A nanobody against the putative monooxygenase ycnE

The target was ycnE, a putative monooxygenase from Bacteroidales, with this sequence: MKRIIRNGLLLCAFCAVLSSVSSCQEKKEAAVAGDTPEVVAKSATVATGEELLIVAHVTVKPEFEAEVIEAFQAVVSETRKEPGNISYNLYQDINDPLKFTFVEEWKSQEAIQSHSASEHFQTFAKAIDGKADLDVSTLKQTF

The binder began as this 113-residue nanobody: QVQLVESGGGLVQPGRSLRLSCAASGYTSLELLMAWYRQAPGKQRELVASIDLYGFTDYADSVKGRFTISRDNGKNTVYLQMNSLKPEDTAVYYCNVNKEDYWGQGTQVTVSS

Backbone model:
Amino acid sequence: MKRIIRNGLLLCAFCAVLSSVSSCQEKKEAAVAGDTPEVVAKSATVATGEELLIVAHVTVKPEFEAEVIEAFQAVVSETRKEPGNISYNLYQDINDPLKFTFVEEWKSQEAIQSHSASEHFQTFAKAIDGKADLDVSTLKQTF
Amino acid sequence: QVQLVESGGGLVQPGRSLRLSCAASGYTSLELLMAWYRQAPGKQRELVASIDLYGFTDYADSVKGRFTISRDNGKNTVYLQMNSLKPEDTAVYYCNVNKEDYWGQGTQVTVSS
């Protein structure tokens, strides 16, 4: 008896139904609106602990510079469209214009494996074969 | 043309370790998949371990937890660390690249008292 008084100072004057802890009656108001609200649920992605960083060093042979740079542009553009790619950026060494470094973030190992099997990666690999040297490190964050 | 040179085999007692190396030459930029296979006398060649360009590995069930594959992309070299060796690991070990039909001489591993 005393419990209800403490929680339910609101008189549910029109409603009768409730047994325990919350028995307020809702009223239904007739409102006609032409809109349907959109649910905006886009929020920051929570890290899963499966994310991986790739650092790939590329040394281009001088006679193939223009061809290899063209191949870089294509693979960067297509790779950024992959749903498993977080980021995919190419950097040039400040002292050696033939040295480049890809810094890539991926959601998972499976995302990287899908990338390596993709048509745009296979095309890139063929285009640079014999024209550049590639050294790849796959890394996980420790701190 | 591609050349594969395996080394590091030998005769060892059960429970001991060996480290195999394979130097791959004639590749210019992308060895996407490097692997170790083995063939015991009278048996088919079987996959032991593989490692891709990104360092992701796969192992035969018979060697999981005992063998470790690794690669050095700067040297085009693949390694197999073989710990806790058993007589059933006795075989000629071969490295391979991209599952292609290129094979070196192999390196003999013999595990025996």

The site joined helical target residues, including I112, F121 and A125, to strand residues such as L134, V136 and T138, with D129 in a loop between them. Numbering runs sequentially along each chain, without an antibody scheme. Every structure and binding effect here was predicted by computer, and none was measured. Each step made substitutions in the parent sequence, the best design up to that point.

The first step was D52->P, at a binder CDR2 position with no lasting target contact. It was predicted to be very harmful. The variant could not be placed reliably on the target, perhaps because proline distorted the loop.

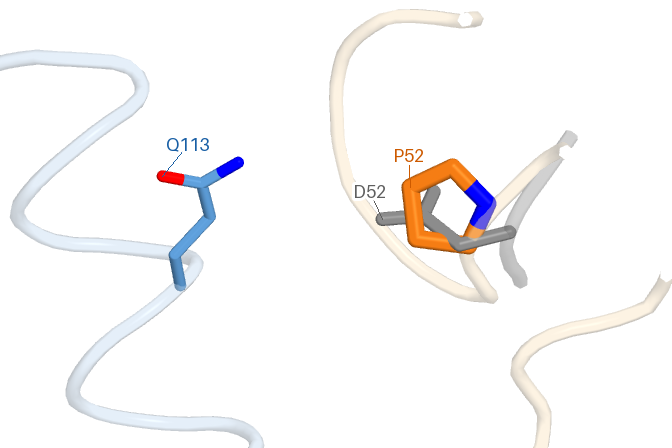
D52->P near target Q113, with the old side chain gray, the new one orange and the target blue. Each close-up shows one of several predicted models, with close polar atoms joined by dashes; only those that persist from model to model count as bonds in the text.

Next came S29->A, L32->R and F56->L. Binder S29 had hydrogen-bonded to target D129, L32 had no steady partner, and F56 lay against target L52, Q109, I112 and T138. The prediction was strongly harmful. The binder shifted, neither A29 nor R32 held a contact, and L56 kept only Q109 and I112. Either loss might have contributed.

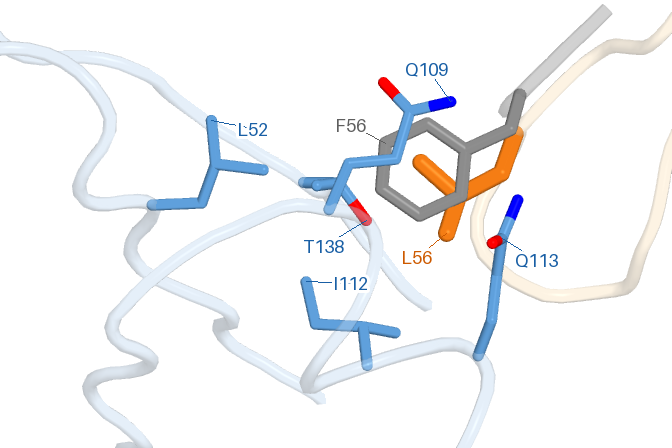
F56->L beside target L52, Q109, I112 and T138.

T28->D and F56->Y altered a threonine that grazed target D129 and G130, along with that same phenylalanine. Together they were predicted to be harmless, and the parent sequence stayed. Y56 met target Q109 and Q113, while binder D52 hydrogen-bonded to Q113 and Y54 reached target F121, possibly offsetting the lost packing.

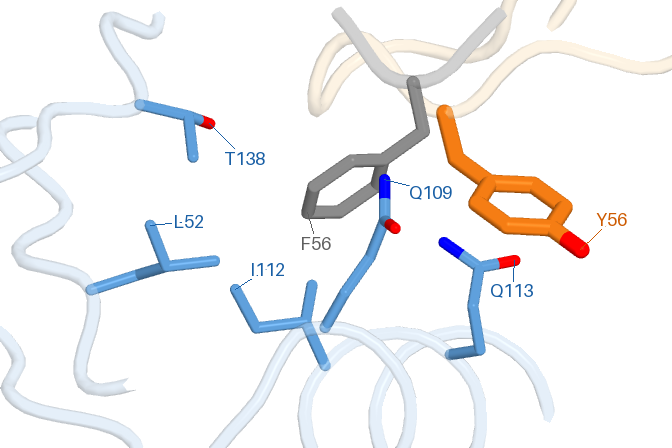
F56->Y beside target Q109, I112 and Q113.

The following step combined L53->H, Y54->N and F56->G. Besides the contacts of F56, binder L53 had touched target V136, and Y54 had nestled among target I54, I112, S116 and V136, with a backbone hydrogen bond to T138. This was predicted to be severely harmful. No dependable pose emerged, probably because CDR2 had lost so much hydrophobic surface.

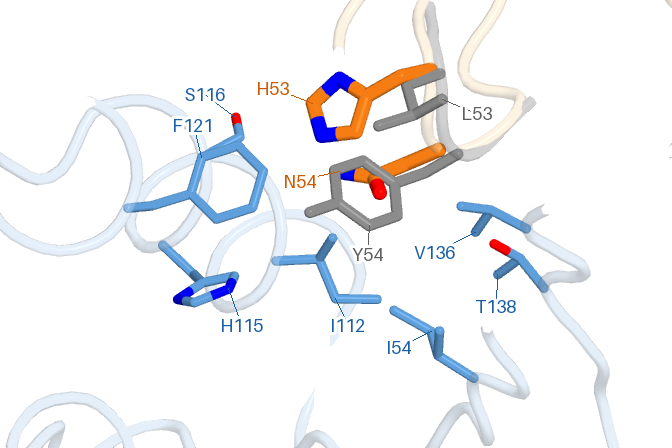
Y54->N and L53->H laid onto the earlier pose, near target I54, I112 and V136.

S29->Y and F56->Y put tyrosines in place of the partner of target D129 and the ring beside target I112. The pair came out as very harmful in the prediction. Y29 only brushed target D133, and Y56 retained just Q109. Since Y56 had been tolerated earlier, suspicion fell on Y29 or the combination.

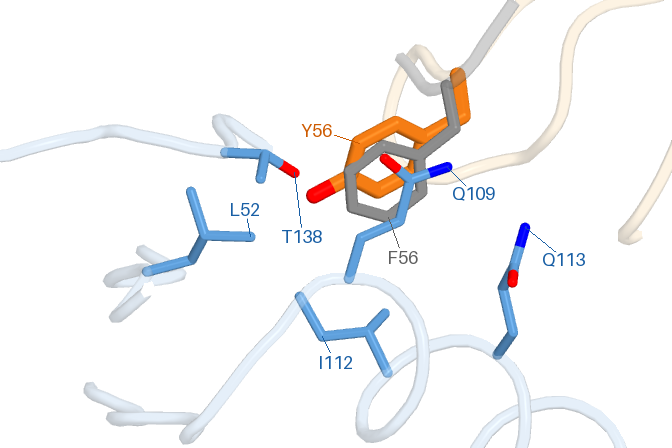
F56->Y with target L52, Q109 and I112.

E31->P changed a residue with no steady contact, while F56->L again replaced the ring reaching target L52 and T138. The predicted effect was harmful. L56 missed both residues, although binder L32 gained target F121 and A125. Leucine was plausibly too small to cover the patch.

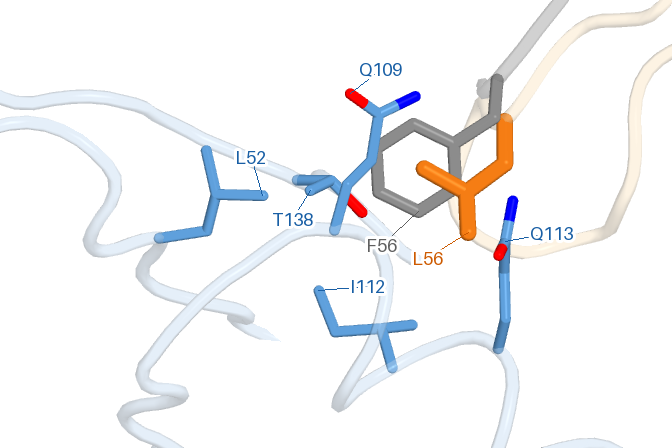
F56->L among target L52, I112, Q113 and T138.

A lone substitution, L53->I, reshaped the side chain resting on target V136. It was predicted to be helpful and entered the parent sequence. I53 still touched V136, and binder Y54 lost target S116, so the contacts did not explain the gain.

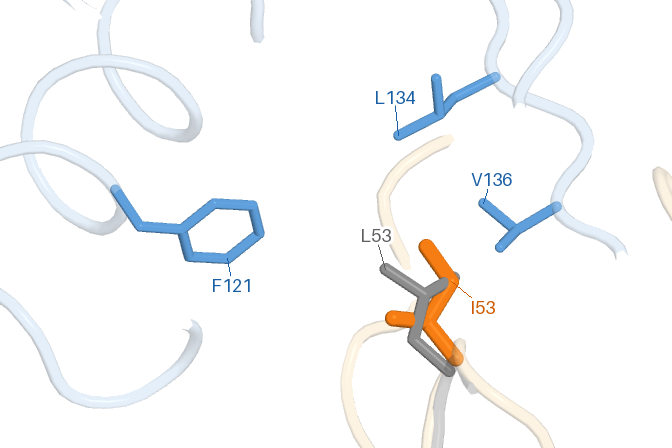
L53->I near target F121, L134 and V136.

In this parent sequence, binder L32 touched target F121, and Y54 touched target I54, I112 and V136. L32->M with Y54->F was predicted to be harmless and was not kept. The pose moved, but M32 held F121, and F54 preserved the tyrosine's contacts while adding S116. The hydroxyl seemed dispensable, as the hydrogen bond to T138 used the backbone.

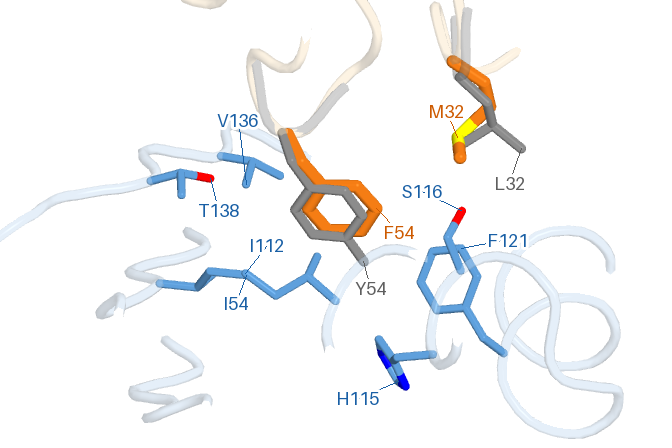
Y54->F and L32->M near target I54, I112, F121 and V136.

S29->Y and L32->F enlarged a serine now without a steady partner and the leucine on target F121. Modelling judged this harmful. The binder moved, Y29 merely skimmed target L134, and F32 found no lasting contact, suggesting that the rings fitted poorly.

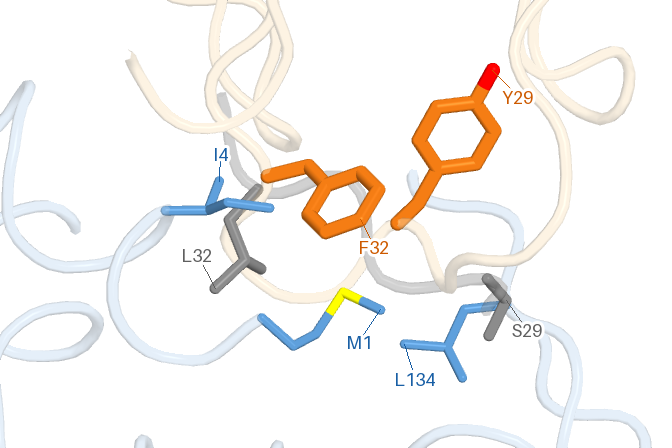
L32->F and S29->Y, with the old binder laid onto the new pose, near target M1, I4 and L134.

S29->R then changed that unengaged serine alone. The substitution was predicted to be harmless, leaving the parent sequence in place. R29 formed a salt bridge with target D129, whose benefit may have been cancelled by the cost of taking both charges out of water.

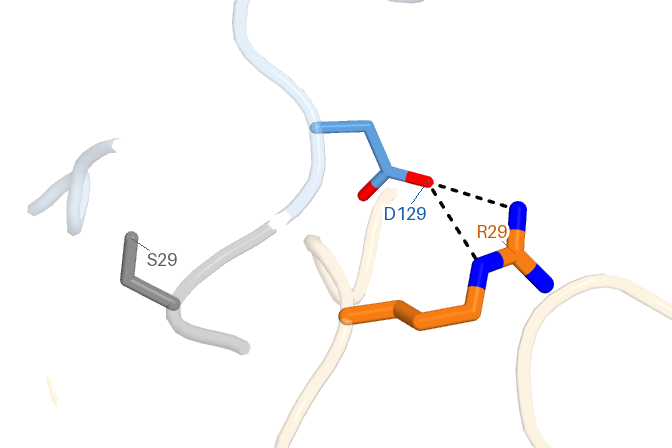
S29->R near target D129, with the old binder laid onto the new pose.

S29->Y, Y54->E and F56->V replaced the same serine and both rings lying against target I112. A strongly harmful effect was predicted, and the binder had no reliable placement. Putting a charge on a hydrophobic patch while shrinking its neighbor was a likely cause.

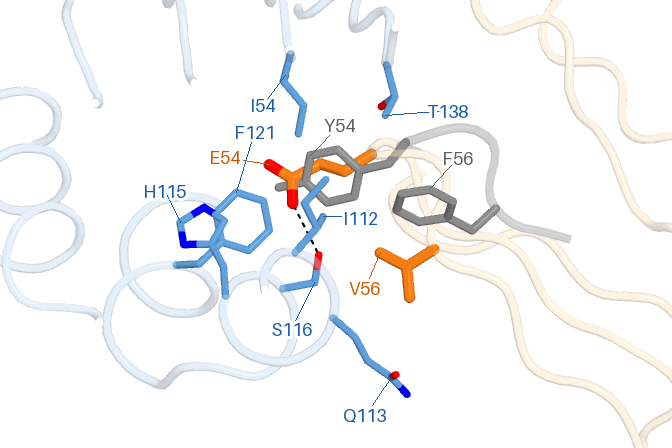
Y54->E and F56->V near target I54, I112 and T138.

Another step joined L33->T and D101->G, at CDR1 and CDR3 positions without steady contacts, to F56->L at the ring spanning target helix and strands. It was predicted to be very harmful. T33 and G101 stayed unengaged, and L56 again lost target L52 and T138. That loss may have mattered, as may altered loop shapes.

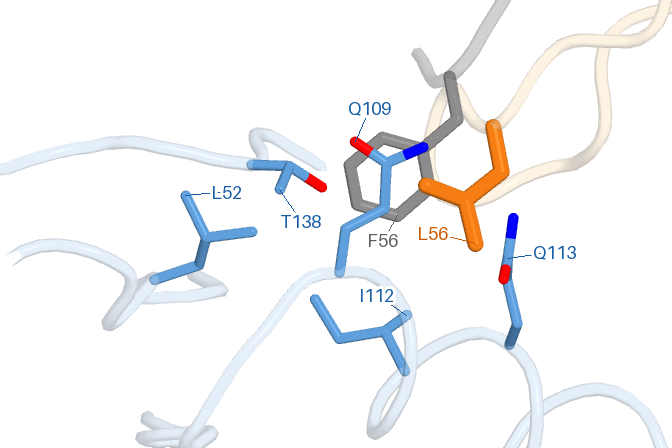
F56->L facing target L52, Q109, I112 and T138.

L32->S and Y54->R exchanged the leucine on target F121 and the ring among target I54, I112 and V136. Here the prediction was severely harmful. No trustworthy complex resulted, presumably because polar side chains suited these oily surfaces badly.

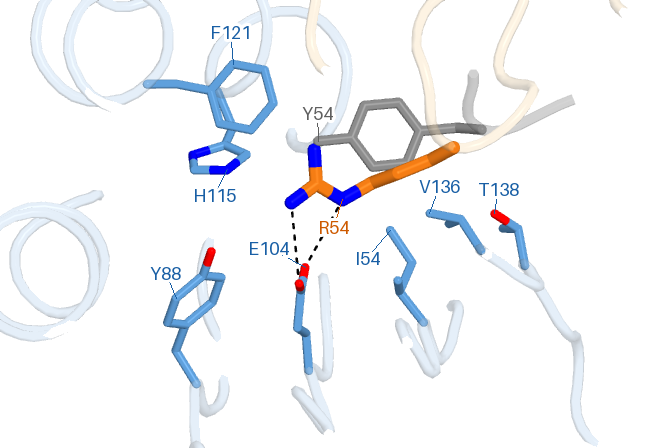
Y54->R near target I54, F121 and V136.

Binder L30 lay on target A125, I128 and L134, and I53 on V136, when L30->R and I53->F were tried. They were predicted to be very harmful. F53 kept V136, while R30 kept L134 and hydrogen-bonded to the backbone of target A132. That bond probably could not repay the lost hydrophobic packing, though the larger ring may also have hurt.

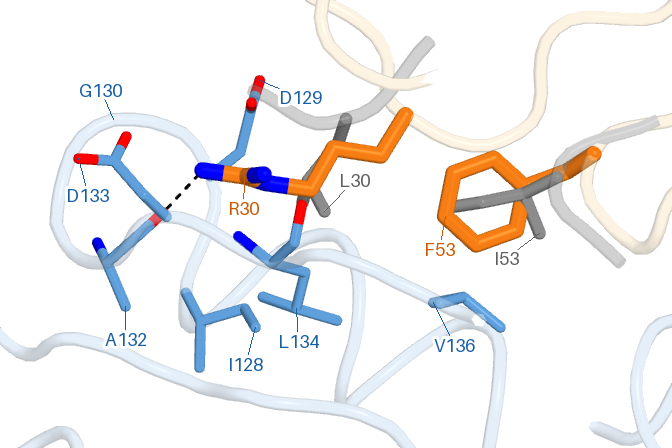
L30->R and I53->F near target I128, A132, L134 and V136.

Those same two contact residues then received L30->I and I53->L, together with E31->P at an unengaged position. The set was predicted to be helpful and became the parent sequence, undoing the earlier substitution at 53. I30 touched target I128 and L134 and made a backbone hydrogen bond to D129. L53 reached target L134 and V136, and Y54 regained S116. P31 had no steady contact but may have stiffened CDR1. No single substitution could take the credit.

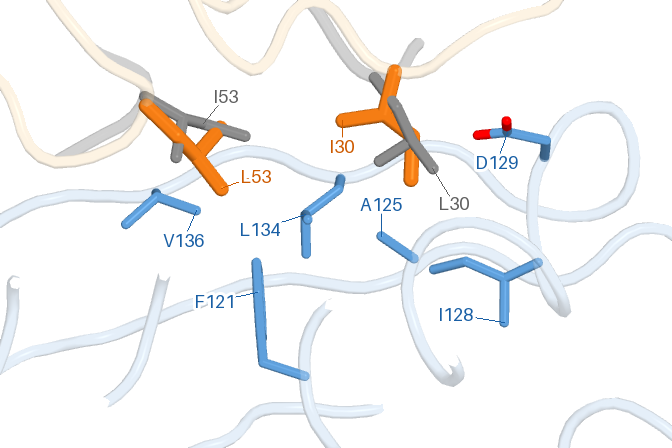
L30->I and I53->L near target I128, D129, L134 and V136.

L32->I and L53->F replaced one leucine on target F121 and A125 and another on L134 and V136. The computed result was very harmful. The binder shifted, I32 barely reached the target, F53 kept only V136, and CDR1 lost its backbone hydrogen bonds to target D129 and G130. The new shapes may have pried that loop away.

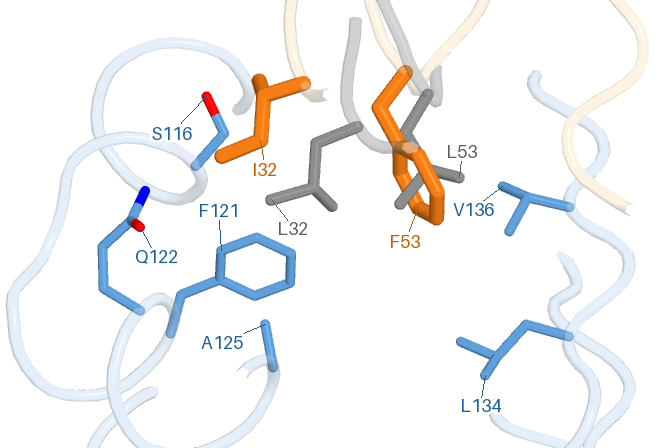
L53->F and L32->I near target F121, A125, L134 and V136.

S29->D and Y54->F changed a serine grazing target D129 and the tyrosine among target I54, I112, S116 and V136. The pair was predicted to be helpful and was kept. F54 retained those contacts and added target F121, plausibly improving hydrophobic packing. D29 sat against the like-charged target D129, which offered no obvious reason for a gain, and neither substitution was tested alone.

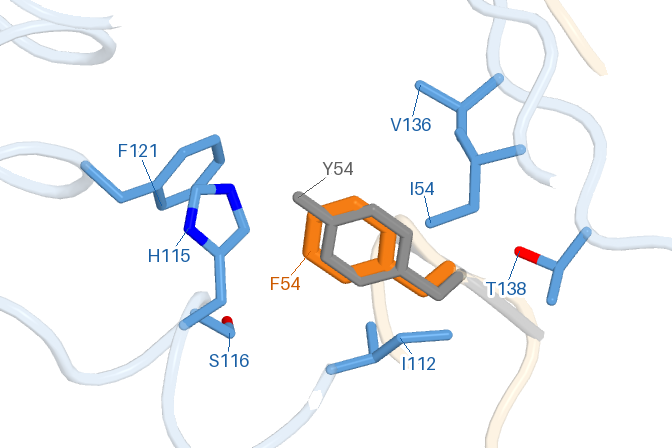
Y54->F among target I54, I112, F121 and V136.

That step gave the best design overall, predicted to be far better than the start. It carried S29->D, L30->I, E31->P and Y54->F: QVQLVESGGGLVQPGRSLRLSCAASGYTDIPLLMAWYRQAPGKQRELVASIDLFGFTDYADSVKGRFTISRDNGKNTVYLQMNSLKPEDTAVYYCNVNKEDYWGQGTQVTVSS

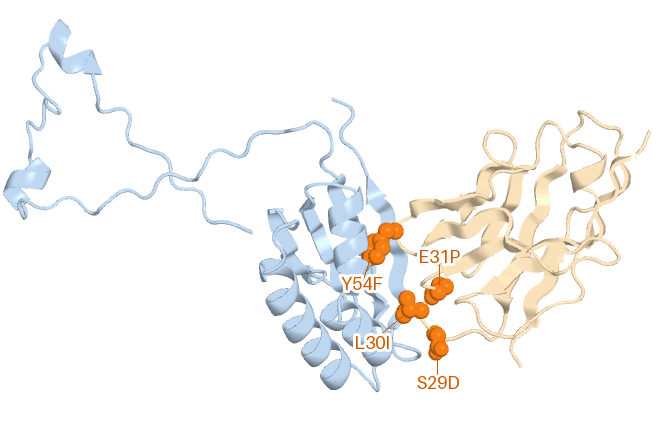
The final complex, with the target pale blue, the binder pale orange and the substituted side chains as orange spheres.

The predictions favored an interface carried by hydrophobic side chains in CDR1 and CDR2. Binder position 54 wanted an aromatic ring, phenylalanine or tyrosine, against target I54, I112 and V136. Position 56 favored phenylalanine, which reached target L52 and T138 where leucine and tyrosine did not. Leucine or isoleucine suited position 53 on target V136 and position 30 on I128 and L134, while leucine suited position 32 on F121 and A125. Hydrogen bonds completed the final interface, from the backbones of binder T28 and I30 to target G130 and D129, and from framework N73 to target S137. Position 29 accepted either charge.

The predictions argued against proline at binder position 52. With less certainty, because these substitutions came in combinations, they also disfavored aromatic rings at 29, 32 and 53, arginine at 30, smaller side chains at 56, and charged or small polar ones at 54.